Designing an antibody Fv against a Rho-binding antiterminator

The starting design is an antibody Fv that rests mainly on the strands of its target, the Rho-binding antiterminator of Gammaproteobacteria. Structures and outcomes here are all computed: each verdict comes from a prediction of the interface, with no laboratory measurement behind it.

Target: MKAYKPIPCMLHEQYEFAALKMRYIELVWLDEGGTERSIKVKPIDLFAKQGAEYLKGKTPAGEICLLRLDQIKSPVWAESGEPLLGSRD

Starting design: VH: QVQLVQSGAEVKKPGSSVKVSCKASGGSFSNSAFSWVRQAPGQGLEWMGGIMVLYDVINYAQKFQGRVTITADESTSTAYMELSSLRSEDTAVYYCARTLDVETELLELEVWGQGTMVTVSS VL: QSVLTQPPSVSGAPGQRVTISCTGGNSDIGLRGGVHWYQQLPGAAPKLLIYGNDKRPSGVPDRFSGSQSGTSASLAITGLQADDEADYYCQSADFQIFKIFFGGGTQLTVL

Computed backbone of the complex, before any changes:
């Protein structure tokens, strides 16, 4: 298990914006077995615990996930495919 | 002392629903997760779904998605599982099981209820 | 979705050592949350025996031990006793998606 590494503030703001606007993102994360998983998720909350920050998200099928922000890879807007960190929105 | 006490055995007809209660005592209810695990006669353990109370997260195994509803009532320290559209293959013992502290992220099932036999027959 | 594979049965004589394996197929097992083990005596609810790969809850004798390496975890029972005859299950979980995975179970017979 890796120590938490804070993400850029600009990226954190994009996740907050996605939650506020109820927008889907597509992302890659590393599961407990070390496998990269690709999912589509709508952020619904961000929170911190024990020095780490988490995204609470909901998939289109209604499943809830708690993703550690520093373990999310390649976040893009689901509608456009544009990266969250490169967005001018 | 941490305990889970489940509601009593039920006999149901196909197509009906069953709701099983799981009363928790001891520990912090809000820090817990409650899982529902069933076991058909002569078979292994099958996780149906659960609720992490602290994070307000409810998830289900794909097999039961759409038929199972899991809830928790903090004021009565009781978790519930309702399974709808019952079939004969749903005949099983249904266990509630508790993770005492979800903040460890291990999700071990430290405390188990006594089980509730649900029999589905015509 | 993780599939945990256990041998259907194992056996041993009183006083001997037995091991029960739990494998995750092509993926590692329990990298973050560890592997947990349960004992189910005939007619009883399961009981937590090992958690976090190798930790024993209070009241579990030290002749029960667990380990994990790569795609596999193992439960070891030394000083085998007749009342160890039970079904044993491994479990892993993915906290991030709140999913729990059980192995198929292993029936231990004491001969």
């Amino acid at each position: 298990m890796k120590a938490y590494k804070p993400i850029p503030c600009m990226l954190h703001e994009q996740y907050e914006f996605a939650a506020l606007k109820m927008r889907y993102i597509e992302l890659v994360w590393l599961d407990e077995g070390g496998t990269e998983r690709s999912i589509k998720v709508k952020p619904i909350d961000l929170f911190a615990k024990q020095g780490a920050e988490y995204l609470k998200g909901k998939t289109p099928a209604g499943e809830i996930c708690l993703l550690r922000l520093d373990q999310i890879k390649s976040p893009v807007w689901a509608e456009s495919g544009e990266p969250l960190l490169g967005s001018r929105d | 002392q941490v305990q889970l006490v489940q509601s009593g055995a039920e006999v149901k007809k196909p197509g009906s629903s069953v709701k099983v209660s799981c009363k928790a005592s001891g520990g912090s209810f809000s820090n817990s997760a409650f899982s529902w695990v069933r076991q058909a006669p002569g078979q292994g353990l099958e996780w149906m779904g659960g609720i992490m109370v602290l994070y307000d997260v409810i998830n289900y195994a794909q097999k039961f998605q759409g038929r199972v509803t899991i809830t928790a009532d903090e004021s009565t320290s009781t978790a519930y599982m309702e399974l709808s559209s019952l079939r004969s293959e749903d005949t099983a013992v249904y266990y509630c099981a508790r993770t005492l502290d979800v903040e460890t992220e291990l999700l071990e099932l430290e405390v188990w209820g006594q089980g509730t036999m649900v029999t589905v027959s015509s | 979705q993780s599939v945990l594979t256990q041998p259907p049965s194992v056996s041993g004589a009183p006083g001997q050592r037995v091991t029960i394996s739990c494998t995750g197929g092509n993926s590692d097992i329990g990298l973050r949350g560890g592997v947990h083990w349960y004992q189910q005596l005939p007619g009883a609810a399961p009981k937590l025996l090992i958690y976090g790969n190798d930790k024993r809850p209070s009241g579990v004798p030290d002749r029960f031990s667990g380990s994990q390496s790569g795609t596999s975890a193992s439960l070891a029972i030394t000083g085998l006793q007749a009342d160890d005859e039970a079904d044993y299950y491994c479990q892993s979980a993915d906290f991030q998606i709140f999913k729990i995975f059980f192995g198929g179970g292993t029936q231990l017979t004491v001969l």

Residues are numbered sequentially along each chain, and those not marked heavy or light belong to the target. The heavy chain's CDR-H2 covers Phe47, Ile64 and Leu66, while CDR-H3 meets Lys49 and Tyr54. The light chain's CDR-L3 lies over Trp29 and Leu66, and CDR-L1 meets the loop around Glu32. Each mutant is built from and compared with the current lead, initially this design.

What does light Ile97Gln do in CDR-L3, where the isoleucine rests against Trp29? The predicted effect is negative. Glutamine still reaches Trp29 and adds a hydrogen bond to Arg37, but a polar amide is probably a poorer partner for the indole ring.

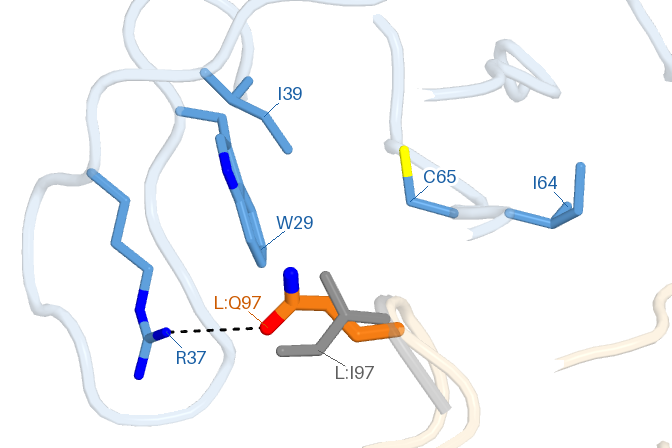
Light Ile97Gln near Trp29 and Arg37, with the old side chain gray, the new one orange and target residues blue. Dashes in these pictures mark polar contacts in a single prediction; the text follows the consensus of the predictions, so the two can differ.

How do light Gly33Ala, Ala93Met and Phe95Leu fare together, when the glycine has no steady contact, the alanine grazes Glu32 and the phenylalanine leans on Leu66? Their predicted effect is negative. None of the new residues keeps a steady contact, and the Fv shifts, loosening the heavy chain's hold on Lys49. Losing the ring beside Leu66 may matter, but no change is isolated.

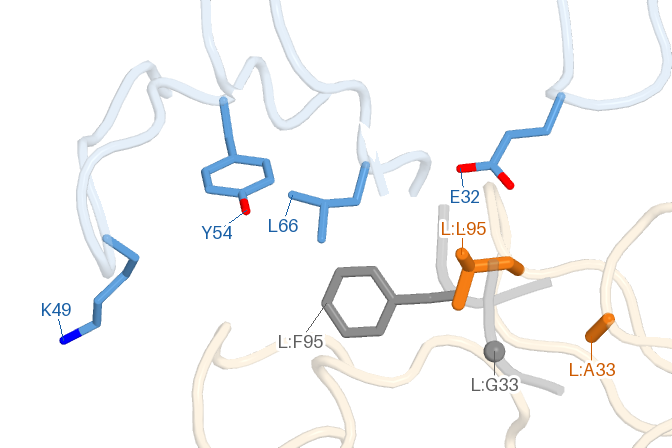
Light Phe95Leu and Gly33Ala with Glu32, Lys49, Tyr54 and Leu66.

In CDR-H2, heavy Tyr55 nestles against Phe47, Lys49 and Leu66, with a backbone hydrogen bond to Lys56. What follows from heavy Tyr55Phe? The predicted effect is neutral. Phenylalanine keeps these contacts and adds Tyr54, though the pose shifts and CDR-H3 loses some contact with Lys49. The hydroxyl appears dispensable.

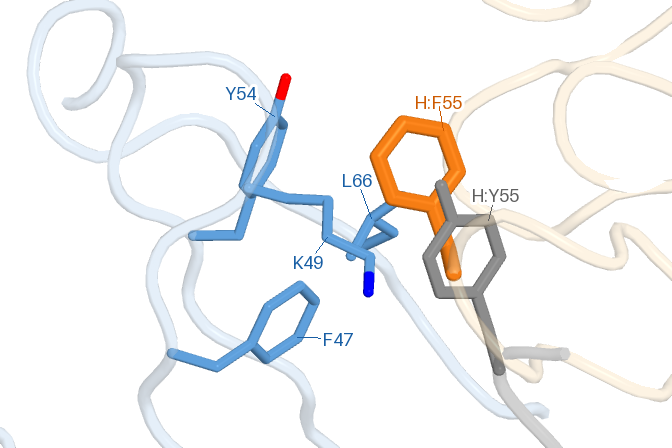
Heavy Tyr55Phe among Phe47, Lys49, Tyr54 and Leu66.

What about light Asp28Arg, at a CDR-L1 residue whose backbone hydrogen-bonds to the backbone of the target's Gly33? This change has a negative predicted effect. The bond disappears and arginine finds no lasting partner, so the aspartate may help position the loop.

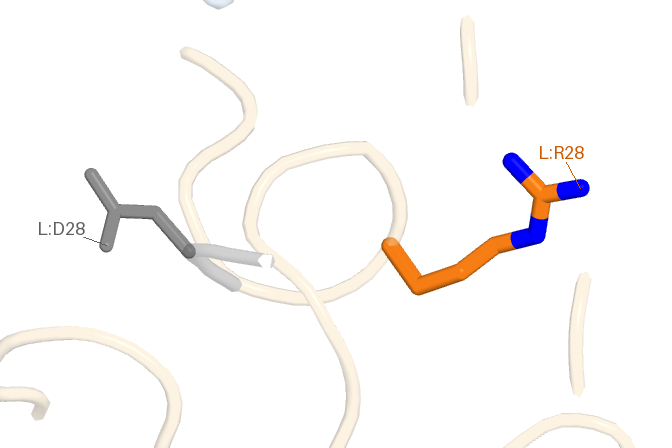
Light Asp28Arg, with the old binder laid onto the new pose and no target residue near enough to draw.

Heavy Val57 touches Ile64 and Leu66, and light Ser27 brushes the target's Gly33 and Thr35. What happens when heavy Val57Ser and light Ser27Val accompany heavy Tyr55Phe, at the ring beside Phe47? The predicted effect comes out negative. The ring keeps its contacts, but heavy Ser57 only skims Ile64 and light Val27 has no steady partner. Since heavy Tyr55Phe alone is neutral, suspicion falls on the other changes or the combination.

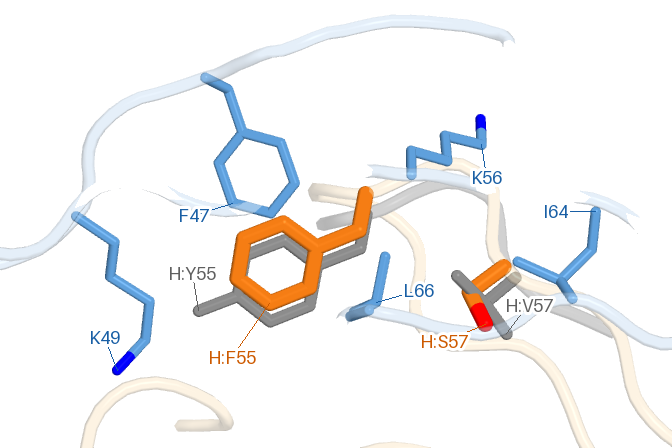
Heavy Tyr55Phe and Val57Ser with Phe47, Lys49, Ile64 and Leu66.

How does light Ile97Val, which shortens the side chain against Trp29, compare? Its predicted effect is negative. Valine still touches Trp29, so the contacts offer little explanation, though it may cover the ring less fully.

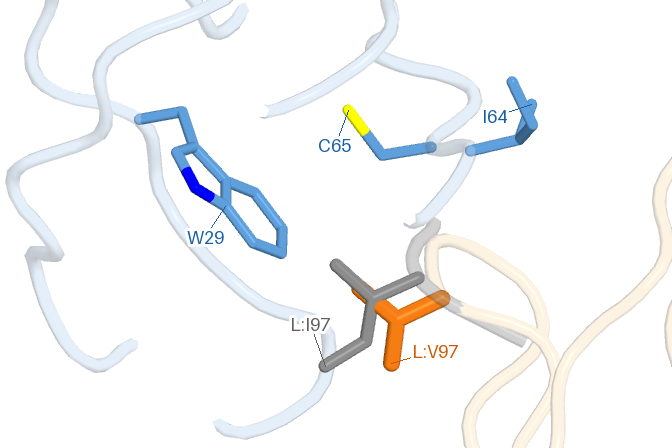
Light Ile97Val beside Trp29, Ile64 and Cys65.

In CDR-H3, heavy Glu103 makes a backbone hydrogen bond to Lys49. What does heavy Glu103Gln bring? For this mutant the predicted effect is negative. Glutamine bonds to Gln50 instead, and heavy Glu105 no longer lies snugly against Lys49. A looser grip on the lysine is a plausible cause.

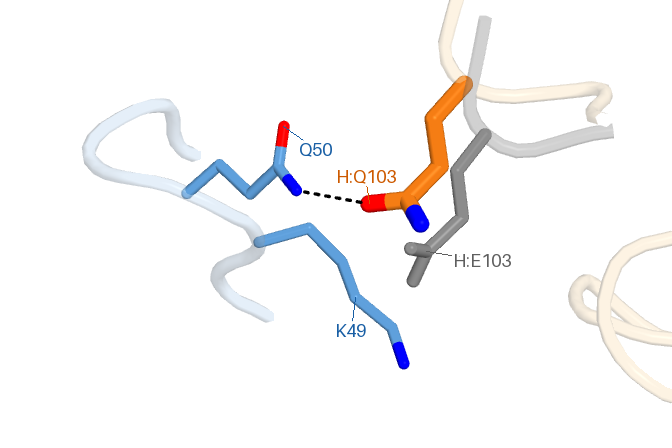
Heavy Glu103Gln with Lys49 and Gln50.

Light Ser27 brushes the target's Gly33 and Thr35, light Asp94 meets Trp29 and Glu32, and light Phe95 touches Leu66. What comes of light Ser27Pro, Asp94Pro and Phe95Tyr together? The predicted effect is strongly negative, and the complex cannot be modelled reliably. Proline restricts the backbone and could distort either loop, but the blame cannot be apportioned.

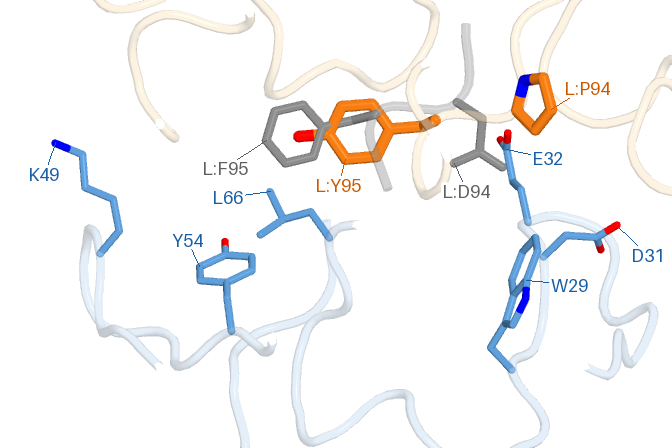
Light Phe95Tyr and Asp94Pro near Trp29, Glu32, Tyr54 and Leu66.

Light Gln96 lies against Trp29 and hydrogen-bonds to the backbones of Leu30 and Leu66. What is the result of light Gln96Trp? It has a sharply negative predicted effect, leaving the Fv's placement uncertain. A bulky indole probably cannot reproduce the slender amide's fit and its bond to Leu30.

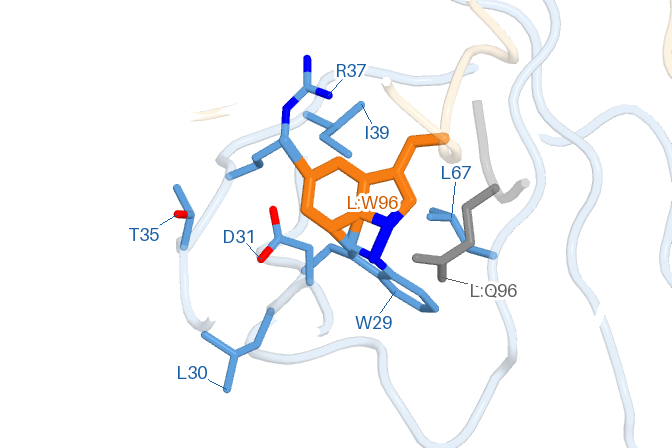
Light Gln96Trp near Trp29, Leu30, Arg37 and Leu67.

Heavy Met52 grazes Leu66, light Phe95 rests on it, and light Ile97 meets Trp29. How does a mutant with heavy Met52Leu, light Phe95Asp and light Ile97Trp perform? Strongly negative is the predicted effect, with no trustworthy arrangement of the complex. A charge beside Leu66 or crowding at Trp29 could each be responsible.

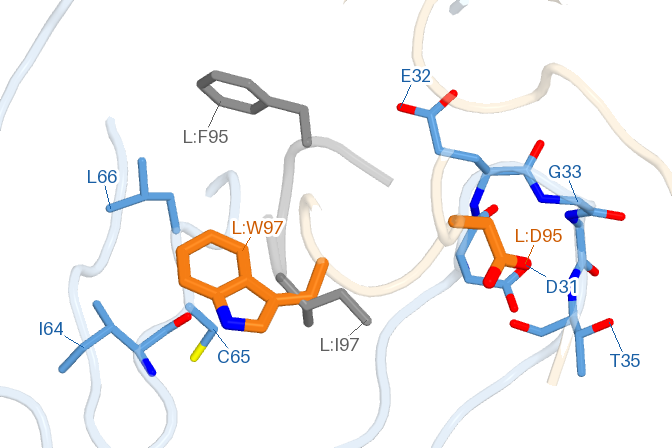
Light Ile97Trp and Phe95Asp laid onto the earlier design's pose, near Glu32, Ile64, Cys65 and Leu66.

What does heavy Tyr55Val do at the site bordered by Phe47, Lys49 and Leu66? The predicted effect is severely negative, and no dependable pose emerges. Given that phenylalanine is tolerated, valine probably lacks the reach and flat surface to fill this site.

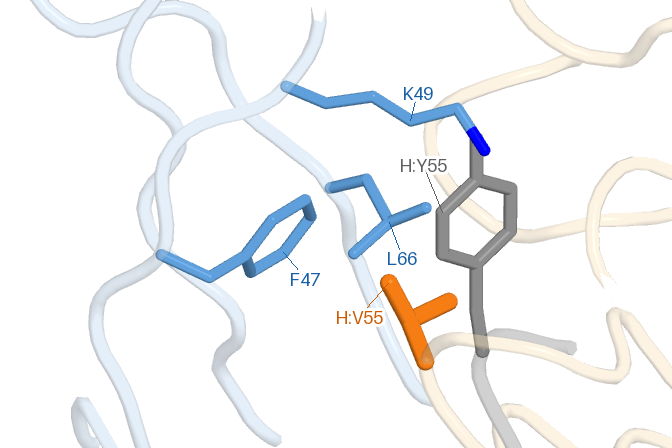
Heavy Tyr55Val with Phe47, Lys49 and Leu66.

Light Ala93 has only a glancing contact with Glu32. What about light Ala93Ile? Here the predicted effect is negative. Isoleucine makes the same faint contact, which leaves the result unexplained, although extra bulk might disturb CDR-L3.

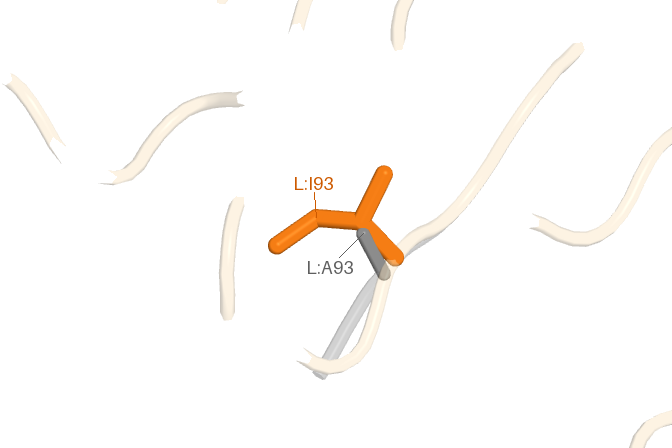
Light Ala93Ile, with no target residue near enough to draw.

How does light Asp94Trp affect a position touching Trp29 and Glu32? The predicted effect is essentially nil. Tryptophan keeps Trp29 but loses Glu32, and the pose shifts. New contacts with Gln50, Glu63 and Cys65 may offset the loss of heavy Glu105's salt bridge to Lys49.

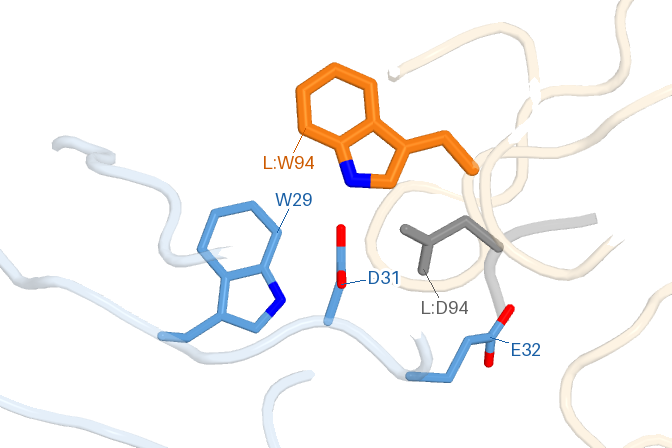
Light Asp94Trp beside Trp29, Asp31 and Glu32.

Light Lys99 in CDR-L3 forms a salt bridge with Glu63. What does light Lys99Arg do? The predicted effect is positive, and this mutant becomes the current lead. The salt bridge persists. Arginine's broad guanidinium group may pair more favorably with the carboxylate, though the contacts show no difference.

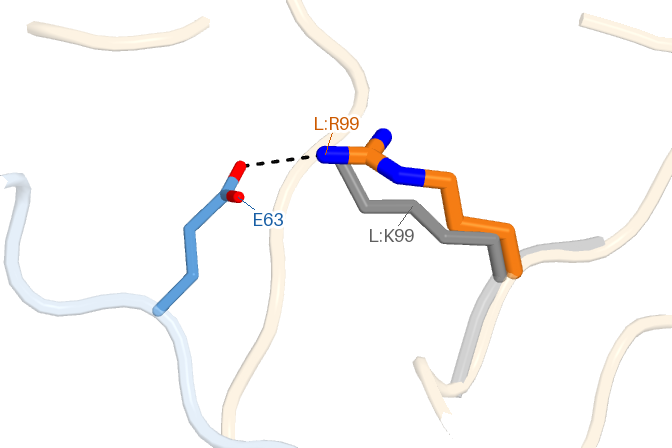
Light Lys99Arg with Glu63.

What happens with light Gly33Phe, at a CDR-L1 position lacking any steady target contact? Its predicted effect is positive, so it joins light Arg99 in the current lead. The ring settles against Glu32, while light Asp94 loses touch with Trp29. Phenylalanine likely supplies contact surface that glycine cannot.

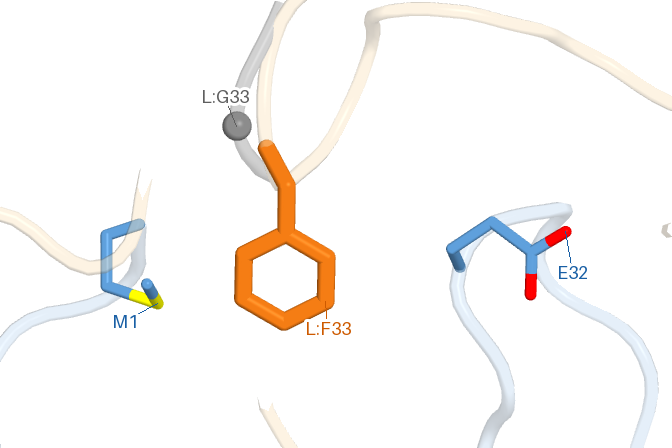
Light Gly33Phe near Met1 and Glu32.

In the current lead, heavy Val57 touches Ile64 and Leu66, heavy Glu103 lies against Lys49 with a backbone hydrogen bond, and light Arg99 pairs with Glu63. What results from heavy Val57Ser, heavy Glu103Gln and light Arg99Ile? Together they have a positive predicted effect, and all are carried into the current lead. Heavy Ser57 retains Ile64 and heavy Gln103 keeps the backbone bond, but light Ile99 has no steady partner and heavy Tyr55 loses Lys49. These contacts do not explain the gain. Both heavy changes appeared in unfavorable mutants earlier, so context may matter, and no single change earns the credit.

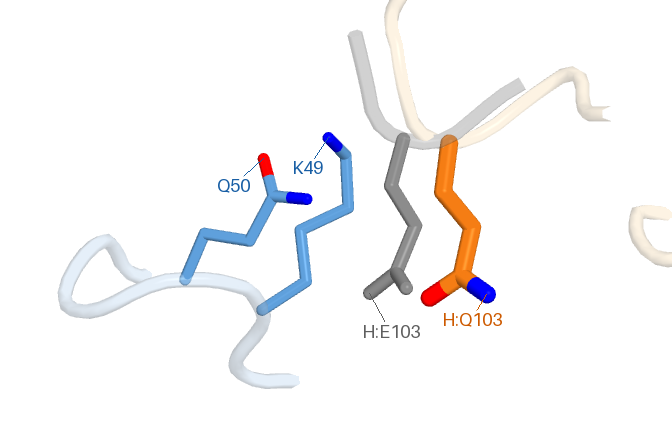
Heavy Glu103Gln with Lys49 and Gln50.

Heavy Tyr55 now rests on Phe47 and Leu66, keeping its backbone bond to Lys56. What does heavy Tyr55Thr do? The predicted effect is strongly negative, with no reliable placement of the Fv. Like valine, threonine is short and branched, and probably cannot stand in for the ring.

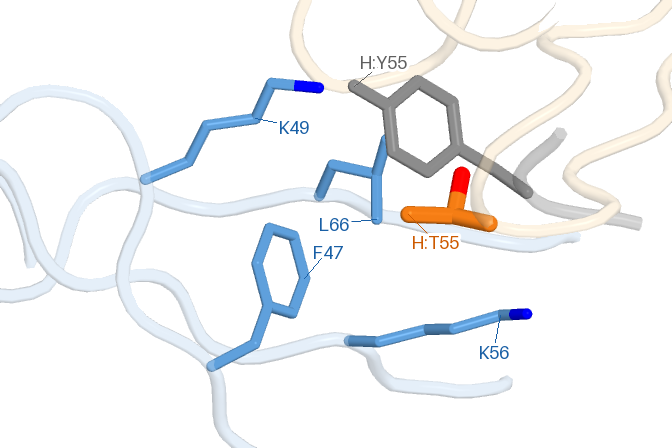
Heavy Tyr55Thr with Phe47, Lys49, Lys56 and Leu66.

The best design overall carries heavy Val57Ser and Glu103Gln with light Gly33Phe and Lys99Ile. Its interface is modelled with confidence and is predicted to be far better than the starting one.

Final design: VH: QVQLVQSGAEVKKPGSSVKVSCKASGGSFSNSAFSWVRQAPGQGLEWMGGIMVLYDSINYAQKFQGRVTITADESTSTAYMELSSLRSEDTAVYYCARTLDVQTELLELEVWGQGTMVTVSS VL: QSVLTQPPSVSGAPGQRVTISCTGGNSDIGLRFGVHWYQQLPGAAPKLLIYGNDKRPSGVPDRFSGSQSGTSASLAITGLQADDEADYYCQSADFQIFIIFFGGGTQLTVL

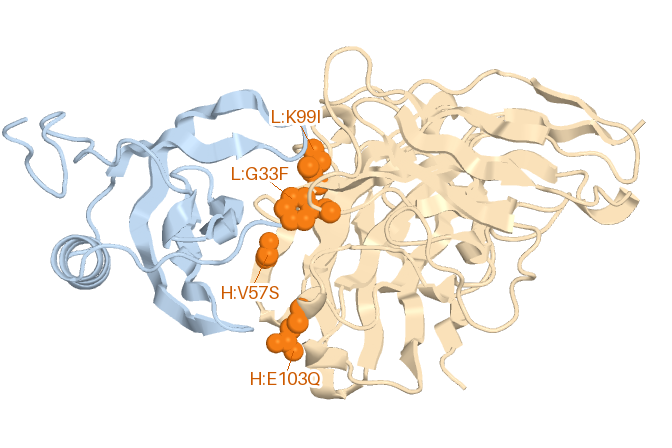
The final complex, with the target pale blue, the binder pale orange and side chains that differ from the start as orange spheres.

Against this target, the predictions favor an aromatic ring at heavy 55 for Phe47 and Leu66, glutamine at light 96 for Trp29 and the Leu30 backbone, and isoleucine at light 97 for Trp29. They also favor phenylalanine at light 33, which lies against Met1 and Glu32 in the final design. Light Phe95 on Leu66 and heavy Glu105 at Lys49 and Tyr54 persist, though neither is tested alone. Arginine is preferred to lysine at light 99, yet the best design does without that salt bridge.

The predictions discourage short branched residues at heavy 55, tryptophan at light 96, valine or glutamine at light 97, isoleucine at light 93 and arginine at light 28. They support heavy Ser57, heavy Gln103 and light Ile99 only as a set, in a design that already has light Phe33.